# Designing a minibinder against an Albula interleukin

The target is an interleukin from Albula.

Target sequence: MSEGRRTKTSSCRLSAALSLLYLVVMPTVGAGGPIMCSHDLIGFVQYIMGKDKDMNSIEERLYTPEITDFEKCPYSTLNCFTKEMKVLMYHSTVEGIKEISKGLDLIPKQEDSVHCPQCEVHREKPVMAFLQTLEQIMQRMNAQSCR

Starting minibinder: SEIEIQIFQLKMKKKAAQIALKLILELIAETEEDIREEEEKGDDSEDAEMKMMMMKSYLSYLKGLKSFTEMLLRELDKMIAEAEAMA

Backbone model:
């Protein structure tokens, strides 16, 4: 039993280490590239999602826009994740959280088209669900912006 | 401002490499313990020999990753120092 759990944890930790190293060796998008390229951030998000005991122990629920909200209102959605990531940072000291928050702060503060909802109208979800959606959004942004 | 963004990005990469190294070191220590425990069994079966070979191969791979990660950290420290000197 303990060997089986350690083997599963070992596979997860190796995968996390390789994802972080991939982030390190990938070139940074140059000055003329997209302002928000999340290659650097997605590895940290995946790492803290692997800290499932720590993340699942947090009782605070976070306003969580959905991927469809990102498609309609990308800047309002990203600003909501930025605000809520600071709430997570207040409740957890897991490595990587601060780097995600600082990276999100670098997103330019722009306005979407009119009539985008306020962050507070979204459903409050557990931290793990919040992080899963953030990962999906970052994957979408990378596909659109980092090629 | 552009050099400040570059320094920030390099520091994020350094933090990522530091976390990766920590994980790799944990895996090395655990694999070394698993190898010691398997050797203490004294099992000479073909299955036990295959398991030992796989663990030792995995350990060698992890040690290569450790060396690679340590090299990345040295290069990142140099790049950060150079970028900070230009700020």

All structures and outcomes here are computed rather than measured, with each reported effect resting on a structure prediction model's interface score.

## The margins of the interface

The first mutant, Q18E, was level with the starting design by the score. Binder Gln18, in the first helix, had no lasting contact with the target, and neither did the glutamate. The added negative charge apparently had nothing to attract or repel, and the starting sequence remained the working design.

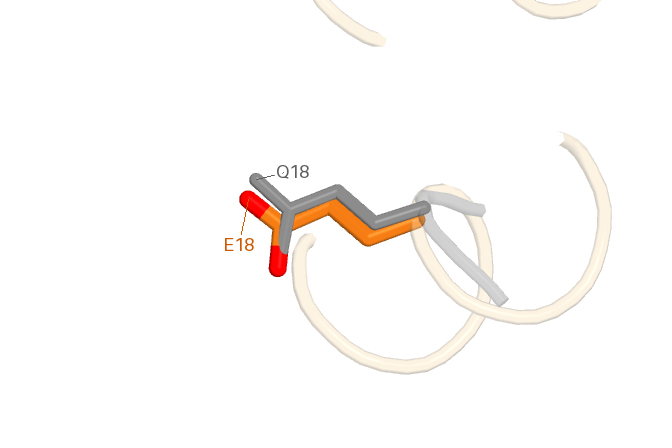
Q18E, with no target residue near enough to draw; in the close-ups, the old side chain is gray, the new one orange and the target's residues blue. In every panel, a dashed line is a polar contact in that particular model; the text follows the consensus of the predictions, so the two can differ.

S1N also made no appreciable difference to the score. At the binder's amino terminus, serine and asparagine both stayed free of the target, so this exchange of small polar residues left little for the interface to register. It was not kept.

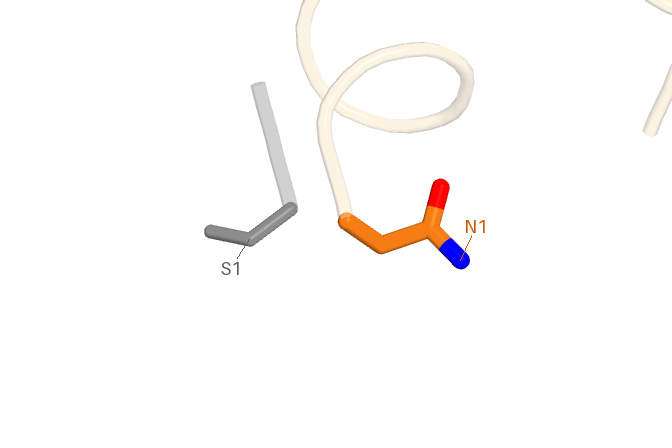
S1N, with no target residue close enough to show.

With T69A, the score was again about the same. Thr69, in the binder's second helix, had rested against target Leu21, which the shorter alanine only grazed. That contact seemed dispensable, perhaps because other binder residues also covered Leu21. The working design kept its threonine.

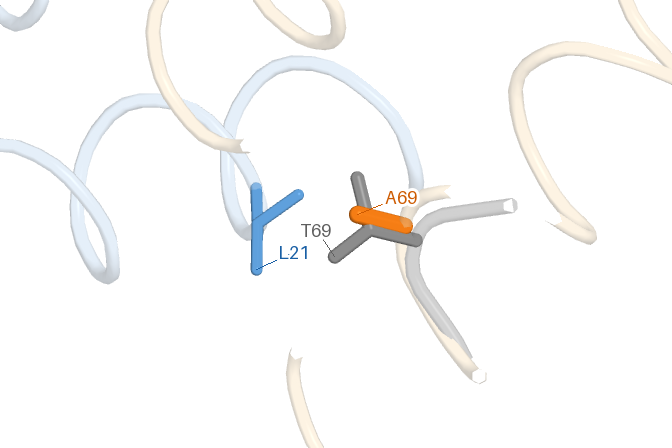
T69A beside target Leu21.

## The hydrophobic face and the Gly32 loop

I19P was inferior by the score. Binder Ile19 had nestled against target Leu20, Phe44, Tyr47 and Glu95, whereas the mutant could not be placed on the target with confidence. Proline lacks the backbone NH needed for helical hydrogen bonding, so it may have distorted the first helix as well as removing a well-fitted hydrophobic side chain.

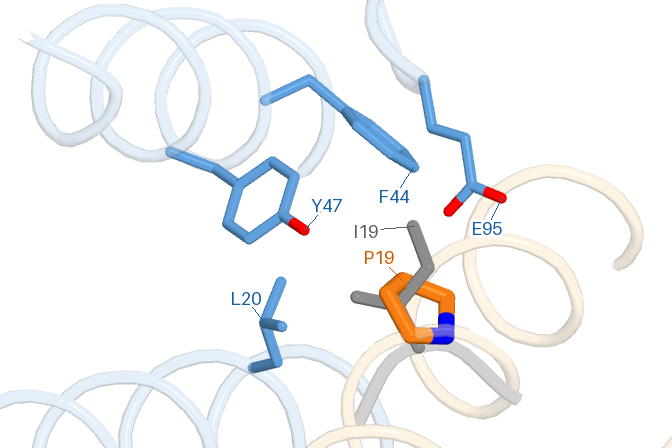
I19P among target Leu20, Phe44, Tyr47 and Glu95.

L76Y proved superior by the score and became the working design. Leu76, in the binder's second helix, had only just reached target Val24. Tyrosine lay against that valine and hydrogen-bonded to its backbone, probably benefiting from a longer ring with a polar tip. Meanwhile, binder Lys13 gave up its own hydrogen bond to the Val24 backbone and formed a salt bridge with target Asp40, and binder Ala16 lost contact with target Phe44.

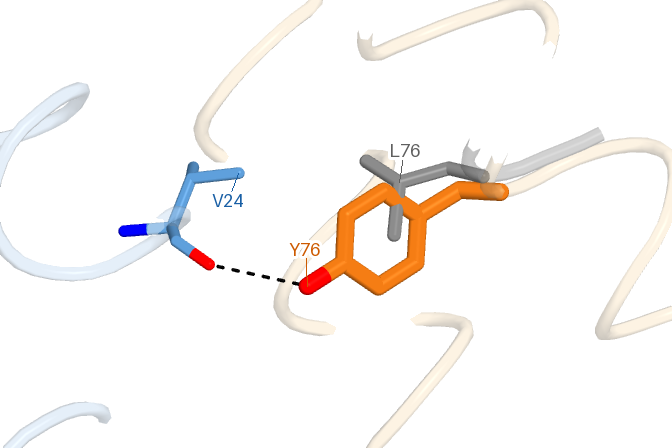
L76Y next to target Val24.

Q6M was superior by the score as well, and joined Tyr76 in the working design. Near the start of the binder's first helix, both glutamine and methionine merely brushed Gly32 in a target loop, so the contacts do not explain the gain. A flexible, nonpolar side chain may simply suit the neighborhood of this alanine- and glycine-rich loop.

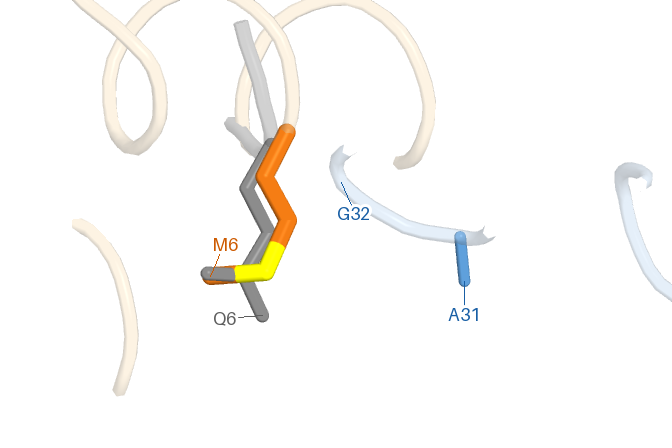
Q6M near target Ala31 and Gly32.

At the same position, M6D was far inferior by the score. Aspartate lost even the light touch on target Gly32. Binder Ile19 picked up contact with target Phe44, but binder Phe8 left target Ile35, binder Leu72 left target Val24, and a hydrogen bond from binder Gln9 to the Gly32 backbone disappeared. Short, charged and less favorable in a helix than glutamine or methionine, aspartate may have unsettled this end of the binder. Met6 stayed.

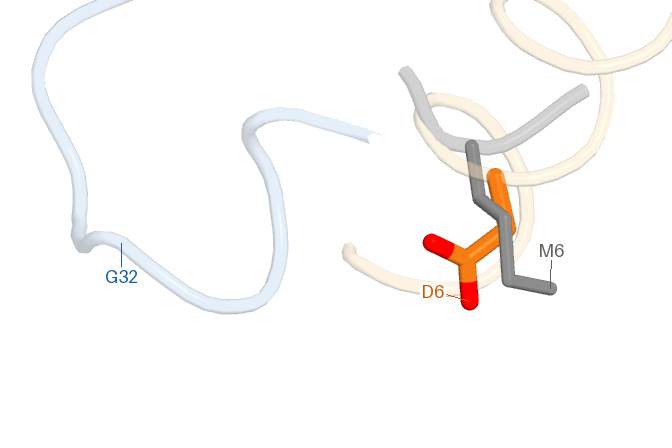
M6D near target Gly32.

## Aromatic contacts on the two binder helices

F68S was roughly equal to the working design by the score. Phe68, on the binder's second helix, had leaned on target Val25, while serine made no persistent contact. Losing the ring cost little, possibly because binder Leu72 also reached Val25. The substitution was not carried forward.

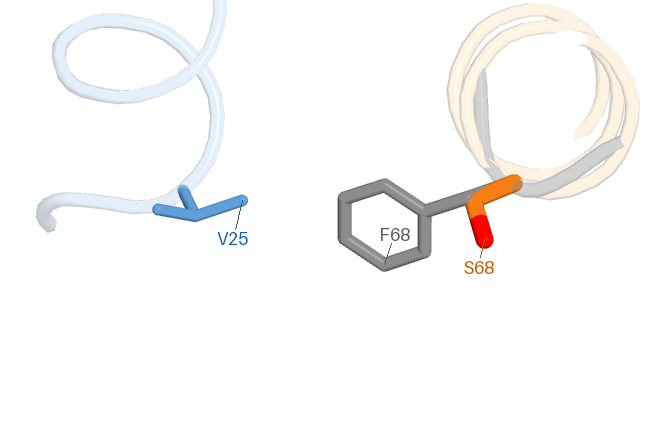
F68S beside target Val25.

By the score, F8S was far inferior. Phe8, on the binder's first helix, had fitted against target Ile35, Lys102, Gly103 and Leu106, and serine kept only a glancing contact with Leu106. Binder Gln9 lost its hydrogen bond to target Gly32, and binder Met12 drew away from target Asp40 and Glu99. New contacts from binder Lys13 to the target's Val24 backbone and from binder Ile19 to target Phe44 did not compensate. The ring likely filled a hollow that a small polar residue could not.

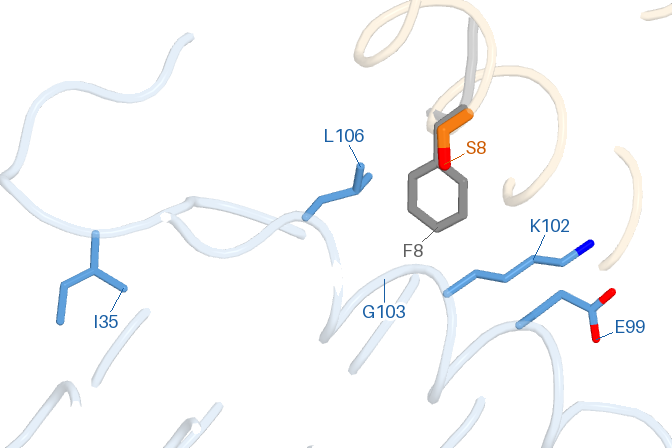
F8S with target Ile35, Glu99, Lys102, Gly103 and Leu106.

## Around the target's charged residues

The K13L mutant was far inferior by the score. In the working design, binder Lys13 lay along target Val24 and Asp40, formed a salt bridge with Asp40, and hydrogen-bonded to the backbone of target Leu23 and Met26. With leucine, no reliable binding arrangement emerged. Leucine can supply nonpolar surface, but it has no amino group to satisfy a carboxylate and nearby backbone oxygens, which probably accounts for the loss.

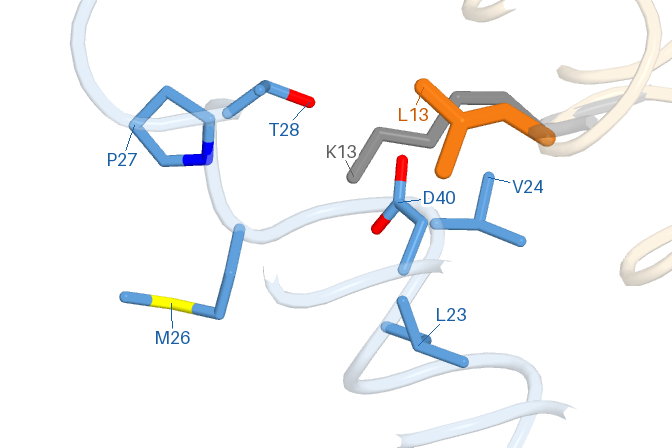
K13L laid onto the earlier design's pose, with target Leu23, Val24, Met26, Pro27, Thr28 and Asp40.

E26Q, too, came out far inferior by the score. Glu26, farther along the binder's first helix, had formed a salt bridge with target Arg13, and glutamine replaced it with a hydrogen bond. Distant contacts also went, between binder Phe8 and target Ile35 and between binder Gln9 and target Gly32. Since the two side chains have nearly the same shape, the negative charge itself appeared to matter.

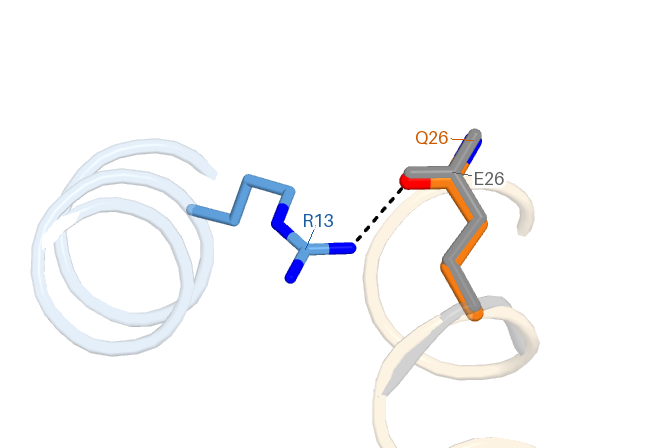
E26Q facing target Arg13.

M12K left the design far inferior by the score. Binder Met12 had been tucked among target Asp40, Leu41, Phe44 and Glu99, and the lysine mutant's position on the target was uncertain. The acidic neighbors might seem to invite a positive charge, but Leu41 and Phe44 make this site partly hydrophobic. Burying a charged group against them probably cost more than any attraction could repay.

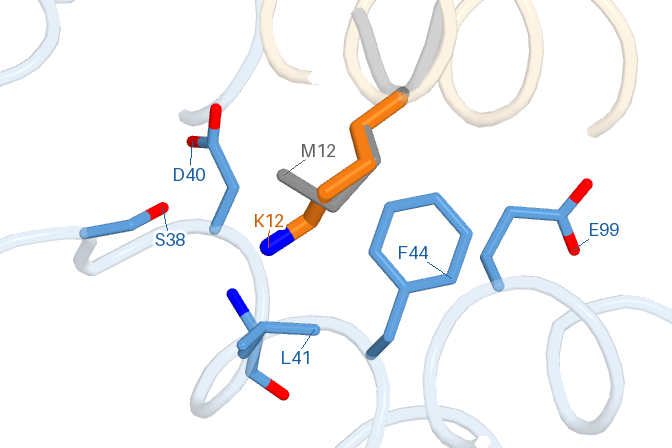
M12K laid onto the earlier design's pose, with target Ser38, Asp40, Leu41, Phe44 and Glu99.

For K15Y, the result was a design far inferior by the score. Binder Lys15 had stretched across target Phe44, Glu95 and Glu99, making a salt bridge with Glu95. Tyrosine kept contact with Phe44 and Glu99 but not Glu95. Although binder Ala20 gained contact with target Leu20, binder Phe8, Gln9 and Leu72 lost their holds on target Ile35, Gly32 and Val24, respectively. A neutral ring seemed a poor substitute for a flexible positive side chain beside these glutamates.

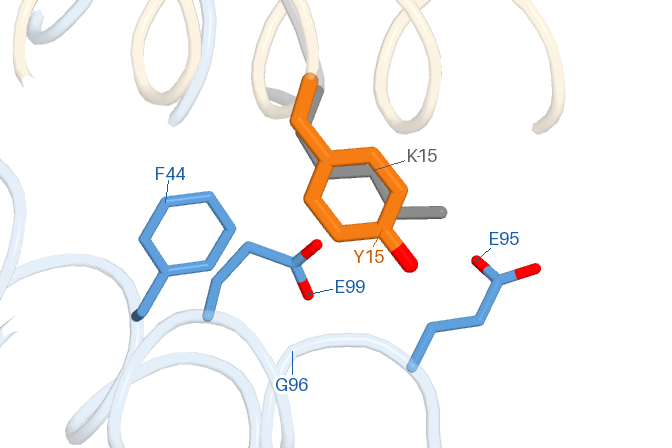
K15Y with target Phe44, Glu95, Gly96 and Glu99.

## Along the target's Ala17 to Val24 helix

A17F was inferior by the score. Binder Ala17 had sat against target Val24, and phenylalanine reached target Leu21 as well. However, binder Lys13 lost its side-on contact with Val24, binder Phe68 parted from target Val25, and the hydrogen bond from binder Gln9 to target Gly32 vanished. The ring may have won its extra contact by nudging the surrounding surfaces apart.

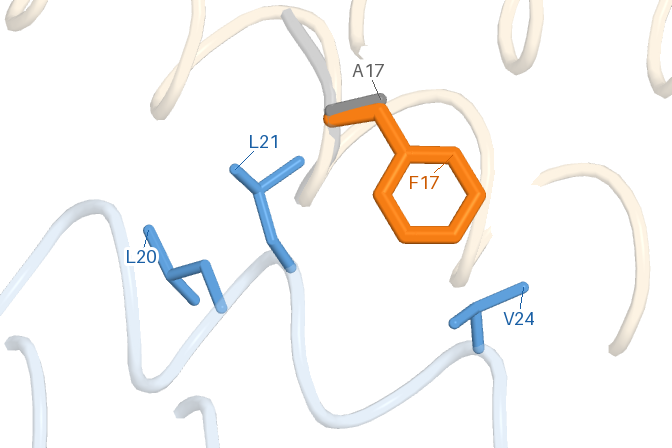
A17F against target Leu20, Leu21 and Val24.

One helical turn later, A20F ranked as far inferior by the score. Alanine and phenylalanine both touched target Ala17 and Leu21, so the added bulk found no new partner. Instead, binder Lys13 stopped lying against target Val24, binder Leu23 left target Ala16, and binder Leu27 left target Arg13. Losses on both sides of the substitution suggest that the ring acted as a wedge between closely fitted helices.

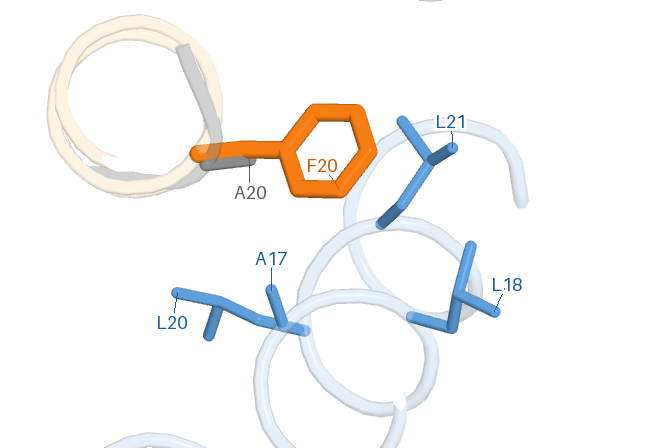
A20F against target Ala17, Leu18, Leu20 and Leu21.

## The Glu95 patch and the binder's amino terminus

The score rated K15A inferior to the working design. Alanine at this binder position kept contact with target Glu99 but gave up Phe44 and the salt bridge to Glu95. Binder Met12 also lost target Glu99, and binder Gln9 lost target Gly32. Both alanine and tyrosine removed the charge pair, which supports a role for it. Tyrosine's larger penalty may have reflected an additional problem of fit.

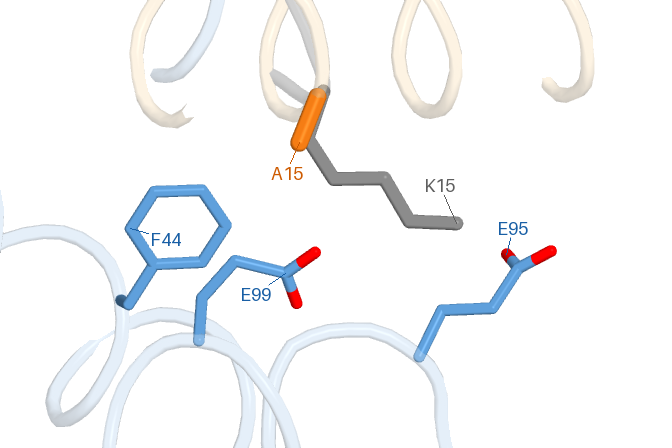
K15A with target Phe44, Glu95 and Glu99.

I19E turned out far inferior by the score. Binder Ile19 had contacted target Leu20, Tyr47 and Glu95, whereas glutamate kept only Glu95, bringing like charges close together. Binder Ala20 gained target Leu20, but binder Phe8 again lost target Ile35, and binder Gln9 lost target Gly32. Repulsion and lost hydrophobic contact probably both contributed. Together with the proline result, this pointed to a need for a nonpolar residue that sits comfortably in a helix.

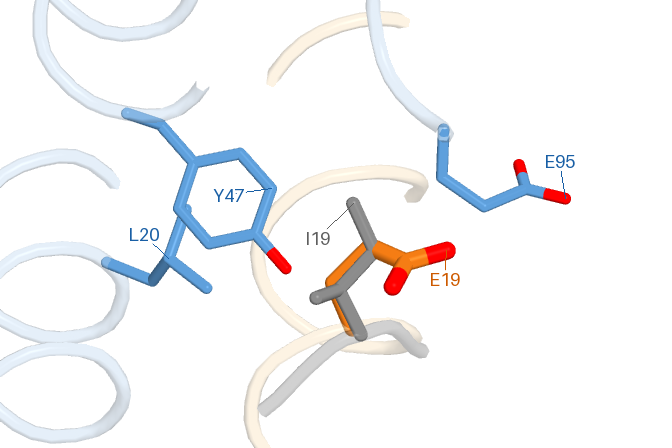
I19E with target Leu20, Tyr47 and Glu95.

E2M was superior by the score and was taken into the working design. Glu2, at the start of the binder's first helix, had only skimmed target Gly32, while methionine settled against it. Glycine leaves the loop's backbone accessible, and an uncharged side chain can plausibly lie on that surface more easily than a carboxylate that prefers water.

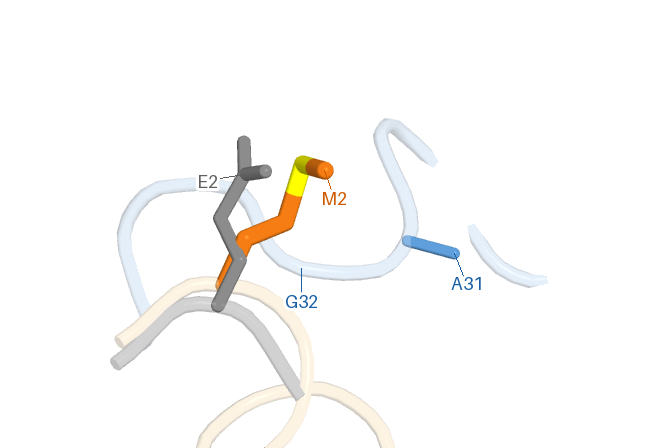
E2M beside target Ala31 and Gly32.

## What this target wants from a binder

The best design combined E2M+Q6M+L76Y. It was far superior to the starting design by the score, and its interface was predicted with confidence, with binder Met6 now resting on target Ala31.

Final sequence: SMIEIMIFQLKMKKKAAQIALKLILELIAETEEDIREEEEKGDDSEDAEMKMMMMKSYLSYLKGLKSFTEMLLREYDKMIAEAEAMA

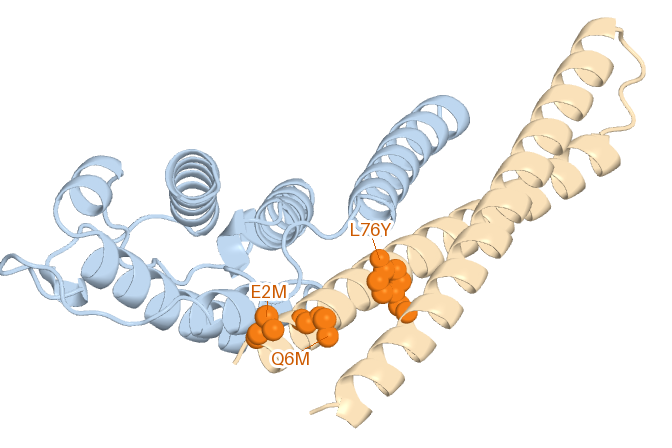
The whole final complex, with the target in pale blue, the binder in pale orange and the side chains that differ from the start as orange spheres.

The predictions favor a binder whose first helix carries most of the interface. Its nonpolar anchors were an aromatic Phe8 against target Ile35 and Leu106, a flexible Met12 against target Leu41 and Phe44, and a branched Ile19 against target Leu20 and Tyr47. Around them, matched charges were preferred: binder Lys13 with target Asp40, binder Lys15 with target Glu95, and binder Glu26 with target Arg13. Binder positions 17 and 20 did better as alanine than as phenylalanine, probably because the helices meet closely there.

The predicted gains came at the edges, from methionines at binder positions 2 and 6 beside the target's Ala31–Gly32 loop, and from a tyrosine at binder position 76 that reached the target's Val24 backbone. Binder positions 1, 18, 68 and 69 tolerated the substitutions tried.

The modelled results argue against shrinking Phe8, putting charge at positions 6, 12 or 19, neutralizing Lys13, Lys15 or Glu26, adding bulky rings at positions 17 or 20, and placing proline in the middle of the binder's first helix.